# Designing a nanobody against a RelE/StbE toxin

The target is an mRNA interferase toxin of the RelE/StbE family, part of a type II toxin-antitoxin system. The site spans a short strand (residues 5 to 7), the loop after it, and a helical surface where hydrophobic side chains lie among charged ones.

Target sequence: MSDYQIIFPDNKAFEKQIRKLPKPALIRILKEIESKLASNPIKFGKPLRHNLIGLRRLRVGDYRIIYRIEDEKVIVTTIQHRKDVYEG

Starting nanobody: DVQLVESGGGLVQPGGSLRLSCAASESIFSSLFMAWYRQGPGEQRELVAVILGDDFTVYADSVKGRFTISRDNAKNMVYLLMSNLRPEDTAVYYCNRMSFGPWGQGTQVTVSS

Modelled complex:
Amino acid sequence: MSDYQIIFPDNKAFEKQIRKLPKPALIRILKEIESKLASNPIKFGKPLRHNLIGLRRLRVGDYRIIYRIEDEKVIVTTIQHRKDVYEG
Amino acid sequence: DVQLVESGGGLVQPGGSLRLSCAASESIFSSLFMAWYRQGPGEQRELVAVILGDDFTVYADSVKGRFTISRDNAKNMVYLLMSNLRPEDTAVYYCNRMSFGPWGQGTQVTVSS
């Protein structure tokens, strides 16, 4: 079983996104990322449609974790709530 | 590569307190997240606490109100202050960057009368 290193963005935009999440949701998301994406990010996530750069998604409740795979790394790019579509 | 060394574990009575320390060899403190995990006998490793930056903290329900995660970036240290310890907190405790490995050897905490 391969282990992937999980990489989070090291920038203020992602930090602000994380700080807006309800804390119980954040814990659940982090546990799911570890249990699913660190072990098999191809099996557990799905490609995004119309995505030429290889972005994938993992669904956790009302959230989608957007990531890509690079070698043995899972690079998380953003976490989306389905309600975020409201305000675009 | 980056090494994480956990320390501060020990045997403590129920209701007692301990402070765990995590020393990082370098660079890992440029990451936004640092976390503590624990693994009890025959159990899977579980996330206990997360710190983002200097002041944003999130805790598992089982430890909320009893544990406090903190960090000192100047010293490359992360801490876990554990209060009101219960036998159920008995585990090997690990610090990490919210990744699956590499893991250190951890530090054993045993809560028993």

All structures and binding outcomes here are computed predictions, not measurements. Numbering runs sequentially along each chain, without an antibody scheme. Each round makes replacements in the nanobody and compares the variant with the template, the best design so far.

## Around the rim

Nanobody S30, in CDR1, only grazes the target's D10. Is S30T a stronger or weaker binder than the template? Neither: it is predicted to be about on par, so the template stays. Threonine is just as loosely involved, and its extra methyl seems to find nothing to do.

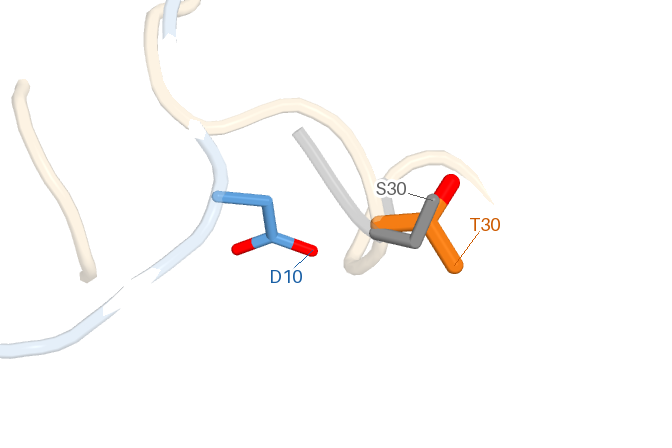
S30T near target D10, with the old side chain gray, the new one orange and target residues blue. In every panel, a dashed line is a polar contact in that particular model; some don't hold up in repeat predictions, and the text doesn't count them.

L32 rests on target F14, F56 on target R19, K23 and L26, and F100 on target A38. What do L32N, F56S and F100S together do to binding? They are predicted to weaken it and are dropped. No reliable pose emerges. Shedding hydrophobic surface from all three CDRs probably costs too much packing, though the blame cannot be divided.

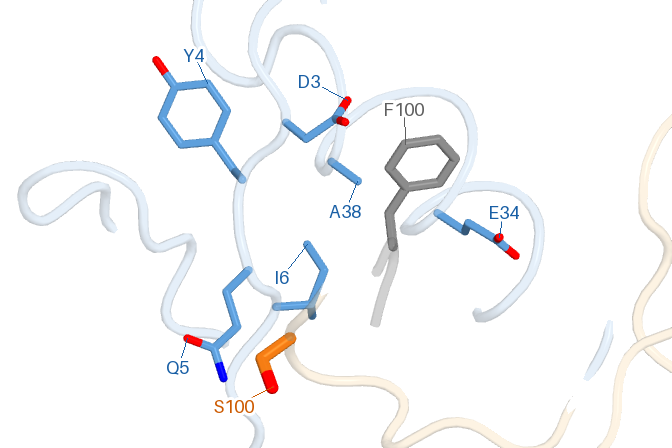
F100S laid onto the template's pose, near target I6, E34 and A38.

Y59, in CDR2, brushes target I27. Can Y59H be regarded as beneficial? No, it is computed to be inconsequential, and tyrosine stays. Histidine makes the same glancing contact, suggesting that little depends on this ring.

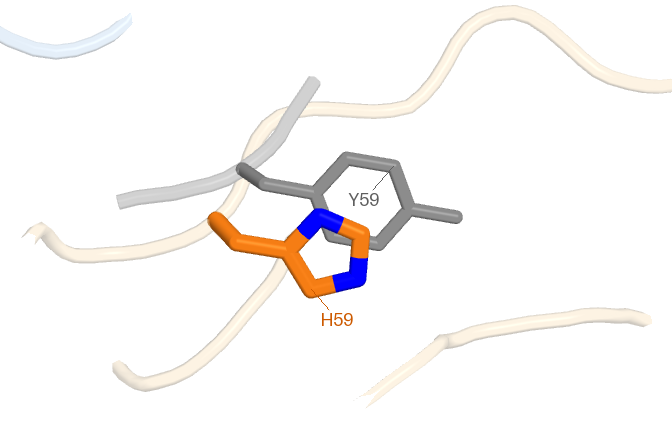
Y59H, with no target residue close enough to be drawn.

## Facing the helix around target E15

F33 lies against target F8 and I18, while G53 has no steady partner. Does a variant with F33L and G53R lose affinity? No, it is predicted to gain affinity and becomes the template. L33 keeps only the F8 contact, R53 lies along target E15 and forms a salt bridge with it, and nanobody L52 now reaches target R19. The charge pair is an attractive explanation, but neither replacement is tested alone.

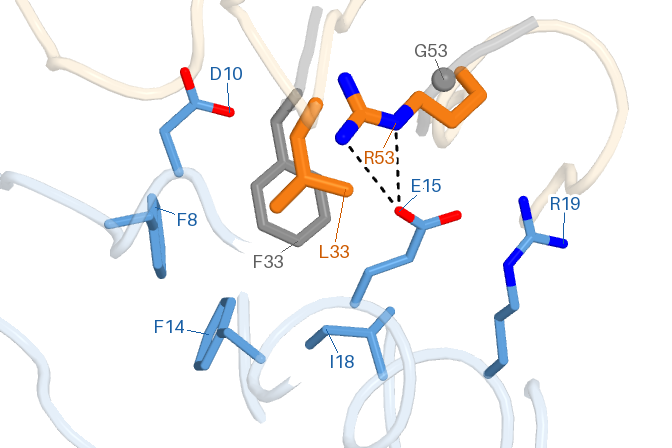
F33L and G53R among target F8, D10, F14, E15, I18 and R19.

L52 now covers target E15, I18 and R19, and F56 leans on target R19 and K23. Is the variant with L52G and F56L stronger or weaker? Far weaker in the prediction, so it is discarded. It has no dependable pose. Glycine removes a whole side chain and leucine gives up a flat ring, which likely hollows out CDR2's packing.

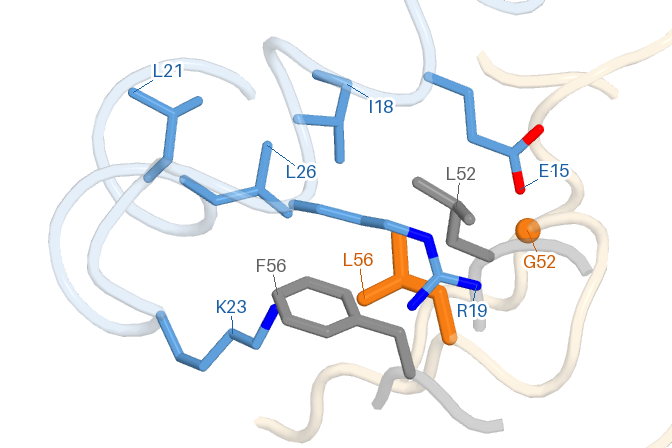
L52G and F56L beside target E15, I18, R19, K23 and L26.

S30 skims target D10, L32 touches target F14 and E15, and S99 shares a backbone hydrogen bond with target I6. What do S30T, L32D and S99M do to binding? They weaken predicted binding severely and are not kept. The complex cannot be placed with confidence. S30T was harmless earlier, so suspicion falls on the others; an aspartate would suit neither the target's phenyl ring nor its glutamate.

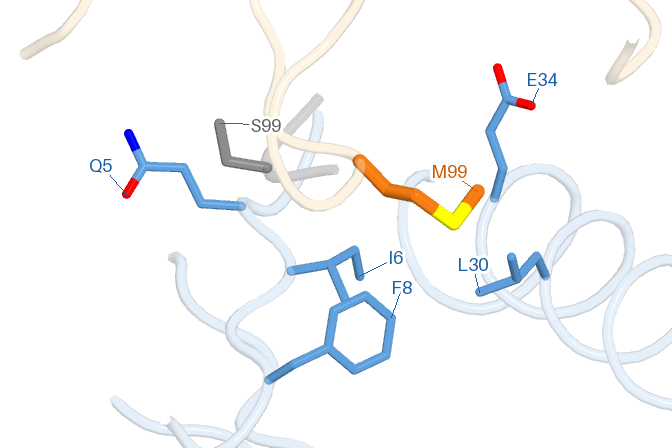
S99M near target Q5, I6, F8, L30 and E34.

## The strand and the surface around target L30

Can S99P alone, at the residue whose backbone bonds to target I6, be regarded as beneficial? No, it is predicted to be detrimental, and serine stays. Proline settles against target I6 and F8, but the hydrogen bond disappears and framework Y37 leaves target E34. Proline lacks an amide hydrogen and restricts the backbone, which this version of CDR3 may accommodate poorly.

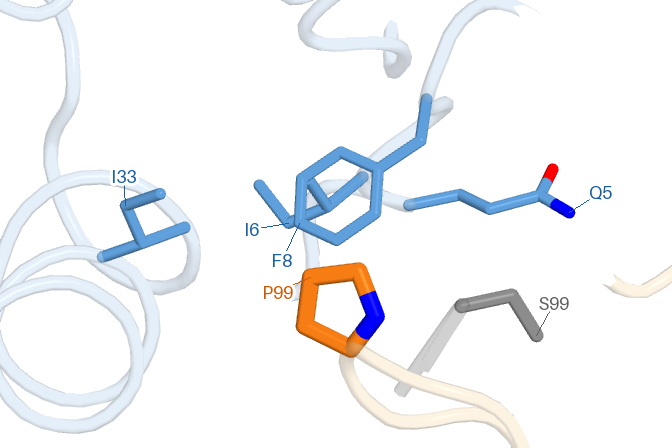
S99P beside target Q5, I6, F8 and I33.

S30 sits at the edge of target D10, V58 contacts target K23, L26 and I27, and M98 contacts target F8 and L30. Does combining S30R, V58A and M98G lose affinity? No, predicted affinity is preserved, and the template is unchanged. R30 stays peripheral, A58 keeps K23 and I27, G98 hardly reaches its old partners, and S99 gains packing on target I6. A flat result like this can conceal opposing effects.

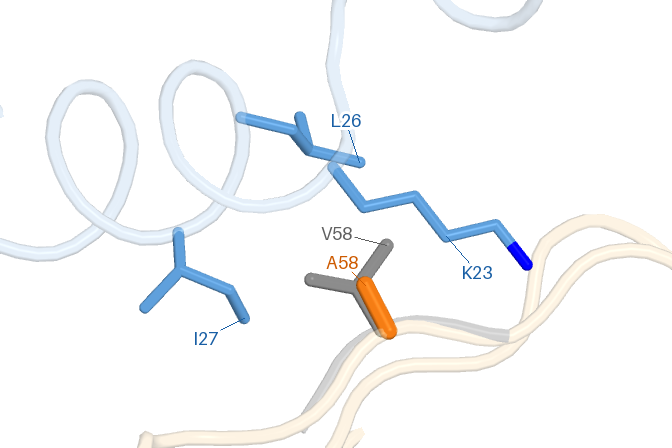
V58A facing target K23, L26 and I27.

Is S30R by itself, in place of that serine skimming target D10, stronger or weaker? Neither, according to the model, so it is not adopted. S99 again nestles against target I6, but the arginine forms no salt bridge. Opposite charges apparently need better placement than this to help.

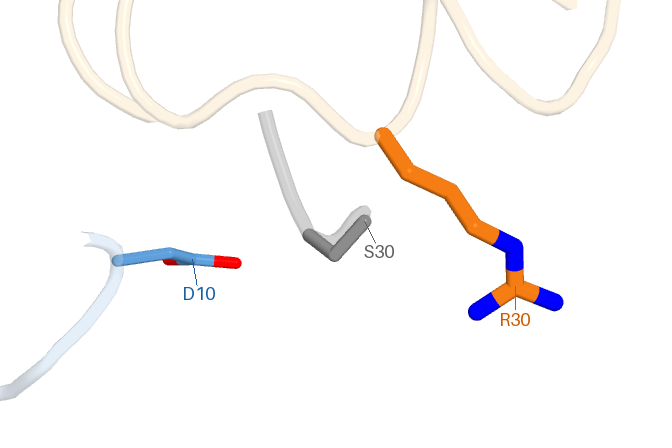
S30R near target D10.

V50 rests on target L30, D55 forms a salt bridge with target R19, and S99 bonds to target I6. What do V50I, D55Y and S99T do to binding? They weaken modelled binding and are set aside. I50 keeps L30, Y55 lies on R19 and hydrogen-bonds to target E15, and T99 shifts to target Q5. Framework L47 loses target K31. The new contacts may not repay the lost salt bridge and backbone bond.

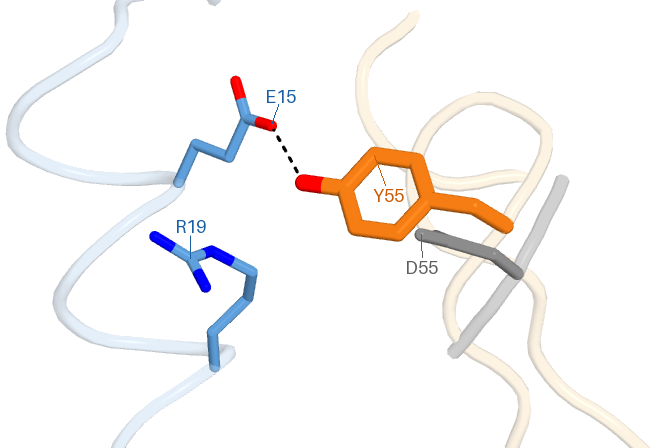
D55Y with target E15 and R19.

Can S30P, V50F and S99N, replacing residues that meet target D10, L30 and I6 respectively, be regarded as beneficial? No, the set is predicted to be detrimental and is left behind. P30 remains marginal, N99 keeps the backbone bond, and F50 adds target L26. However, L47 loses target I27 and F100 loses target A38. Perhaps the larger ring props the surfaces apart, though it is not tested separately.

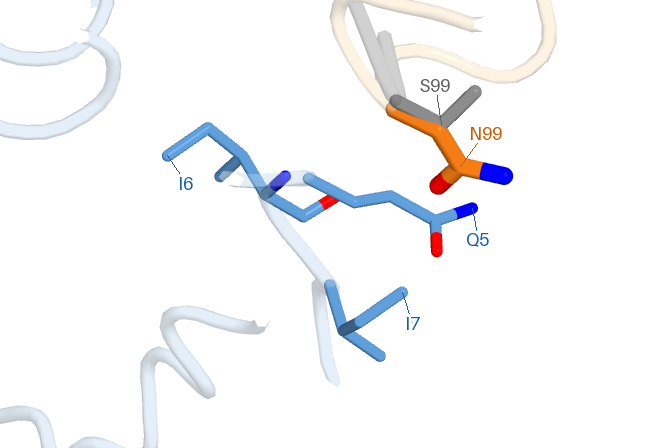
S99N beside target Q5, I6 and I7.

V58 touches target K23, L26 and I27. Does V58A on its own lose affinity? No, it gains predicted affinity and becomes the template. Alanine keeps K23 and I27 while giving up L26, so added contact is not the explanation; a smaller side chain may let the helix sit more comfortably. In hindsight, M98G may have masked this gain in the earlier combination.

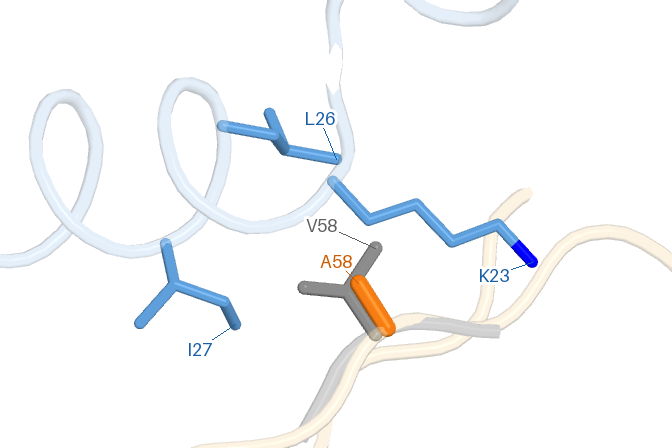
V58A against target K23, L26 and I27.

## Where CDR2 and CDR3 meet the target

In this template, L52 covers target E15, I18 and R19, A58 meets target K23 and I27, and S99 only brushes target Q5 and I6. Is the variant with L52F, A58T and S99F stronger or weaker? It is predicted to be far weaker and is not retained. No credible pose is found. Every replacement adds bulk, so crowding is a plausible cause.

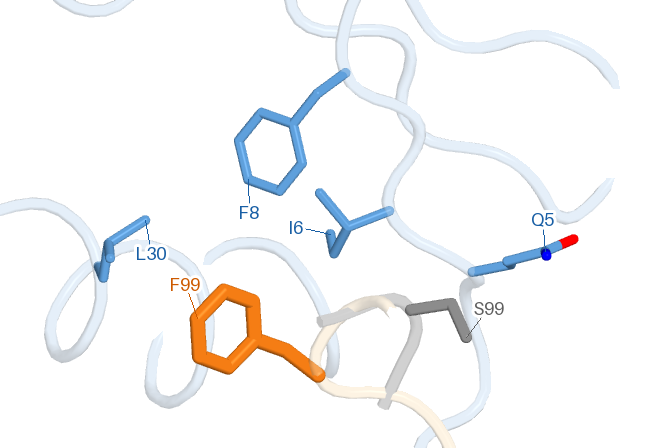
S99F laid onto the template's pose, near target Q5, I6, F8 and L30.

F100 rests on target I6 and A38. What does F100P do to binding? Nothing notable: predicted binding holds steady, and the template stands. Proline reaches the same two residues, suggesting that an aromatic ring is dispensable here.

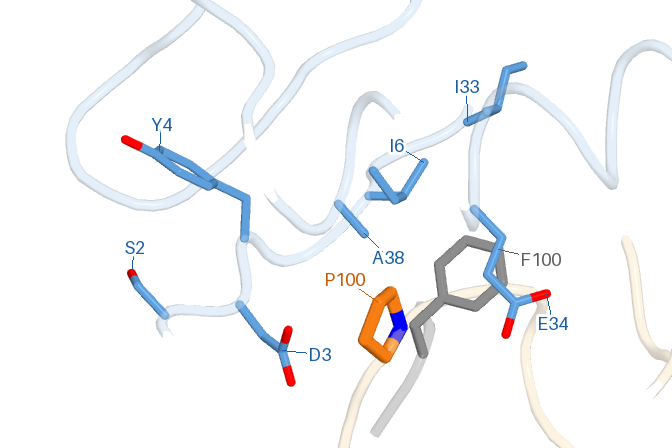
F100P near target I6, I33, E34 and A38.

V50 contacts target L30, T57 hydrogen-bonds through the backbone to target K23, and F100 contacts target I6 and A38. Can V50Y, T57D and F100Y be regarded as beneficial? No, they are computed to be highly detrimental and are dropped. The pose becomes too uncertain to read. A large polar ring against L30 is one suspect, echoing the round with V50F, but either companion could contribute.

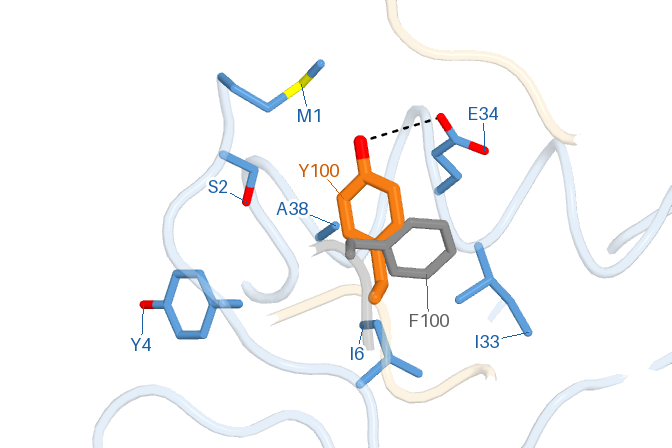
F100Y near target Y4, I6, E34 and A38.

F56 lies along target R19 and K23. Does F56D lose affinity? Yes, predicted affinity falls, and phenylalanine stays. D56 forms a salt bridge with K23, nanobody D54 takes over R19 from D55, and L52 loses R19, while L32 and L33 pick up target F8 and L30 respectively. Arginine and lysine have long hydrocarbon stems, and covering them with a ring seems worth more here than another exposed charge pair.

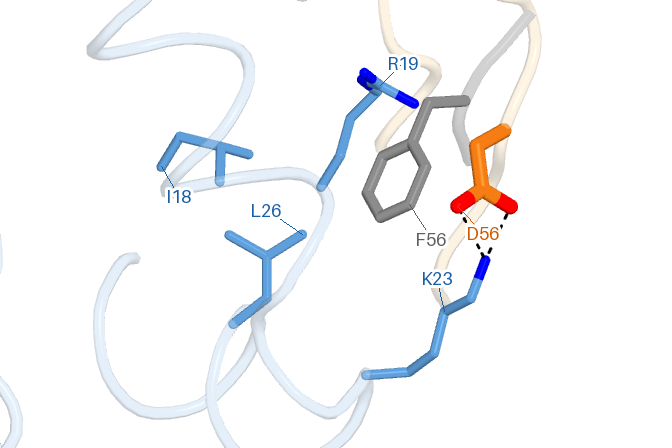
F56D with target I18, R19, K23 and L26.

L32 touches target F14 and E15, A58 touches target K23 and I27, and S99 grazes target Q5 and I6. Is the variant with L32Y, A58Q and S99L stronger or weaker? Much weaker by prediction, so the template is kept. Its placement is unresolved. Three larger side chains may simply not fit, consistent with the preference for a small residue at 58.

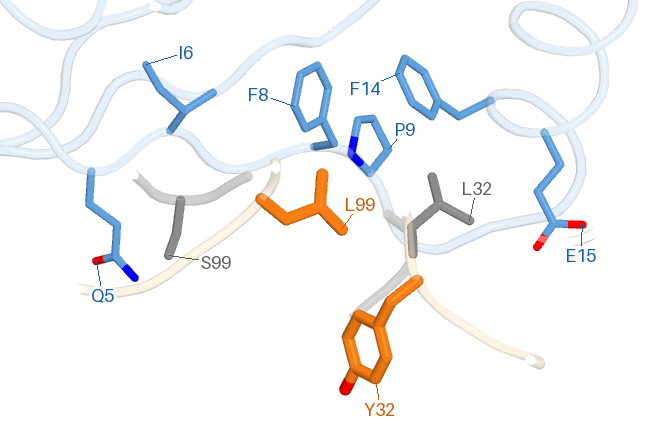
L32Y and S99L near target I6, F8, F14 and E15.

M98 contacts target F8 and L30, S99 skims target Q5 and I6, and F100 contacts target I6 and A38. What do M98A, S99P and F100P do to binding? They strengthen predicted binding, and the variant becomes the template. A98 keeps L30, P99 lies on I6 and F8, P100 moves to target E34, and nanobody R97 gains a hydrogen bond to the I6 backbone. S99P alone hurt an earlier template and F100P alone was neutral, so the gain may come from reshaping the loop as a unit, though M98A's own share is unknown.

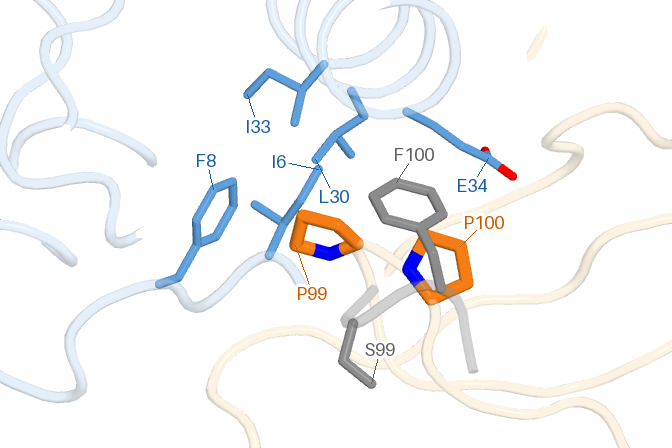
S99P and F100P near target I6, F8, L30 and E34, with the old binder laid onto the new pose.

## What this target wants

The best design carries F33L, G53R, V58A, M98A, S99P and F100P. It has a confidently modelled interface and is predicted to bind far better than the starting nanobody.

Final nanobody: DVQLVESGGGLVQPGGSLRLSCAASESIFSSLLMAWYRQGPGEQRELVAVILRDDFTAYADSVKGRFTISRDNAKNMVYLLMSNLRPEDTAVYYCNRAPPGPWGQGTQVTVSS

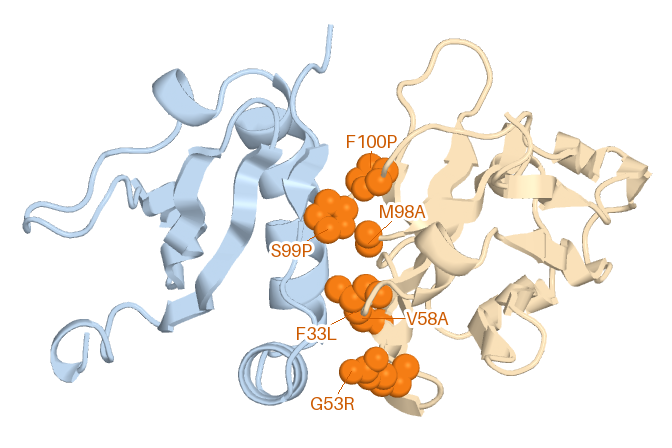
The final complex, with the target pale blue, the binder pale orange and side chains that differ from the start as orange spheres.

The predictions favor medium-sized hydrophobic side chains across the middle of the site: nanobody L32 on target F14, L33 on F8, L52 on I18, and L47 and V50 around L30. Beside these, they favor R53 pairing with target D10 and E15, D55 pairing with target R19, and an aromatic F56 over target R19 and K23, with T57's backbone also holding K23.

Small side chains fit elsewhere. Alanine is preferred to valine at 58, and the compact A98, P99 and P100 work as a set, with R97 bonding to the target's strand. Positions 30 and 59 appear to offer little.

The predictions argue against a negative charge at 56 and against proline at 99 without its accompanying changes. On the less certain evidence of combined replacements, they also discourage polar residues at 32, large rings at 50, removing or enlarging the side chain at 52, and extra bulk at 58 and 99.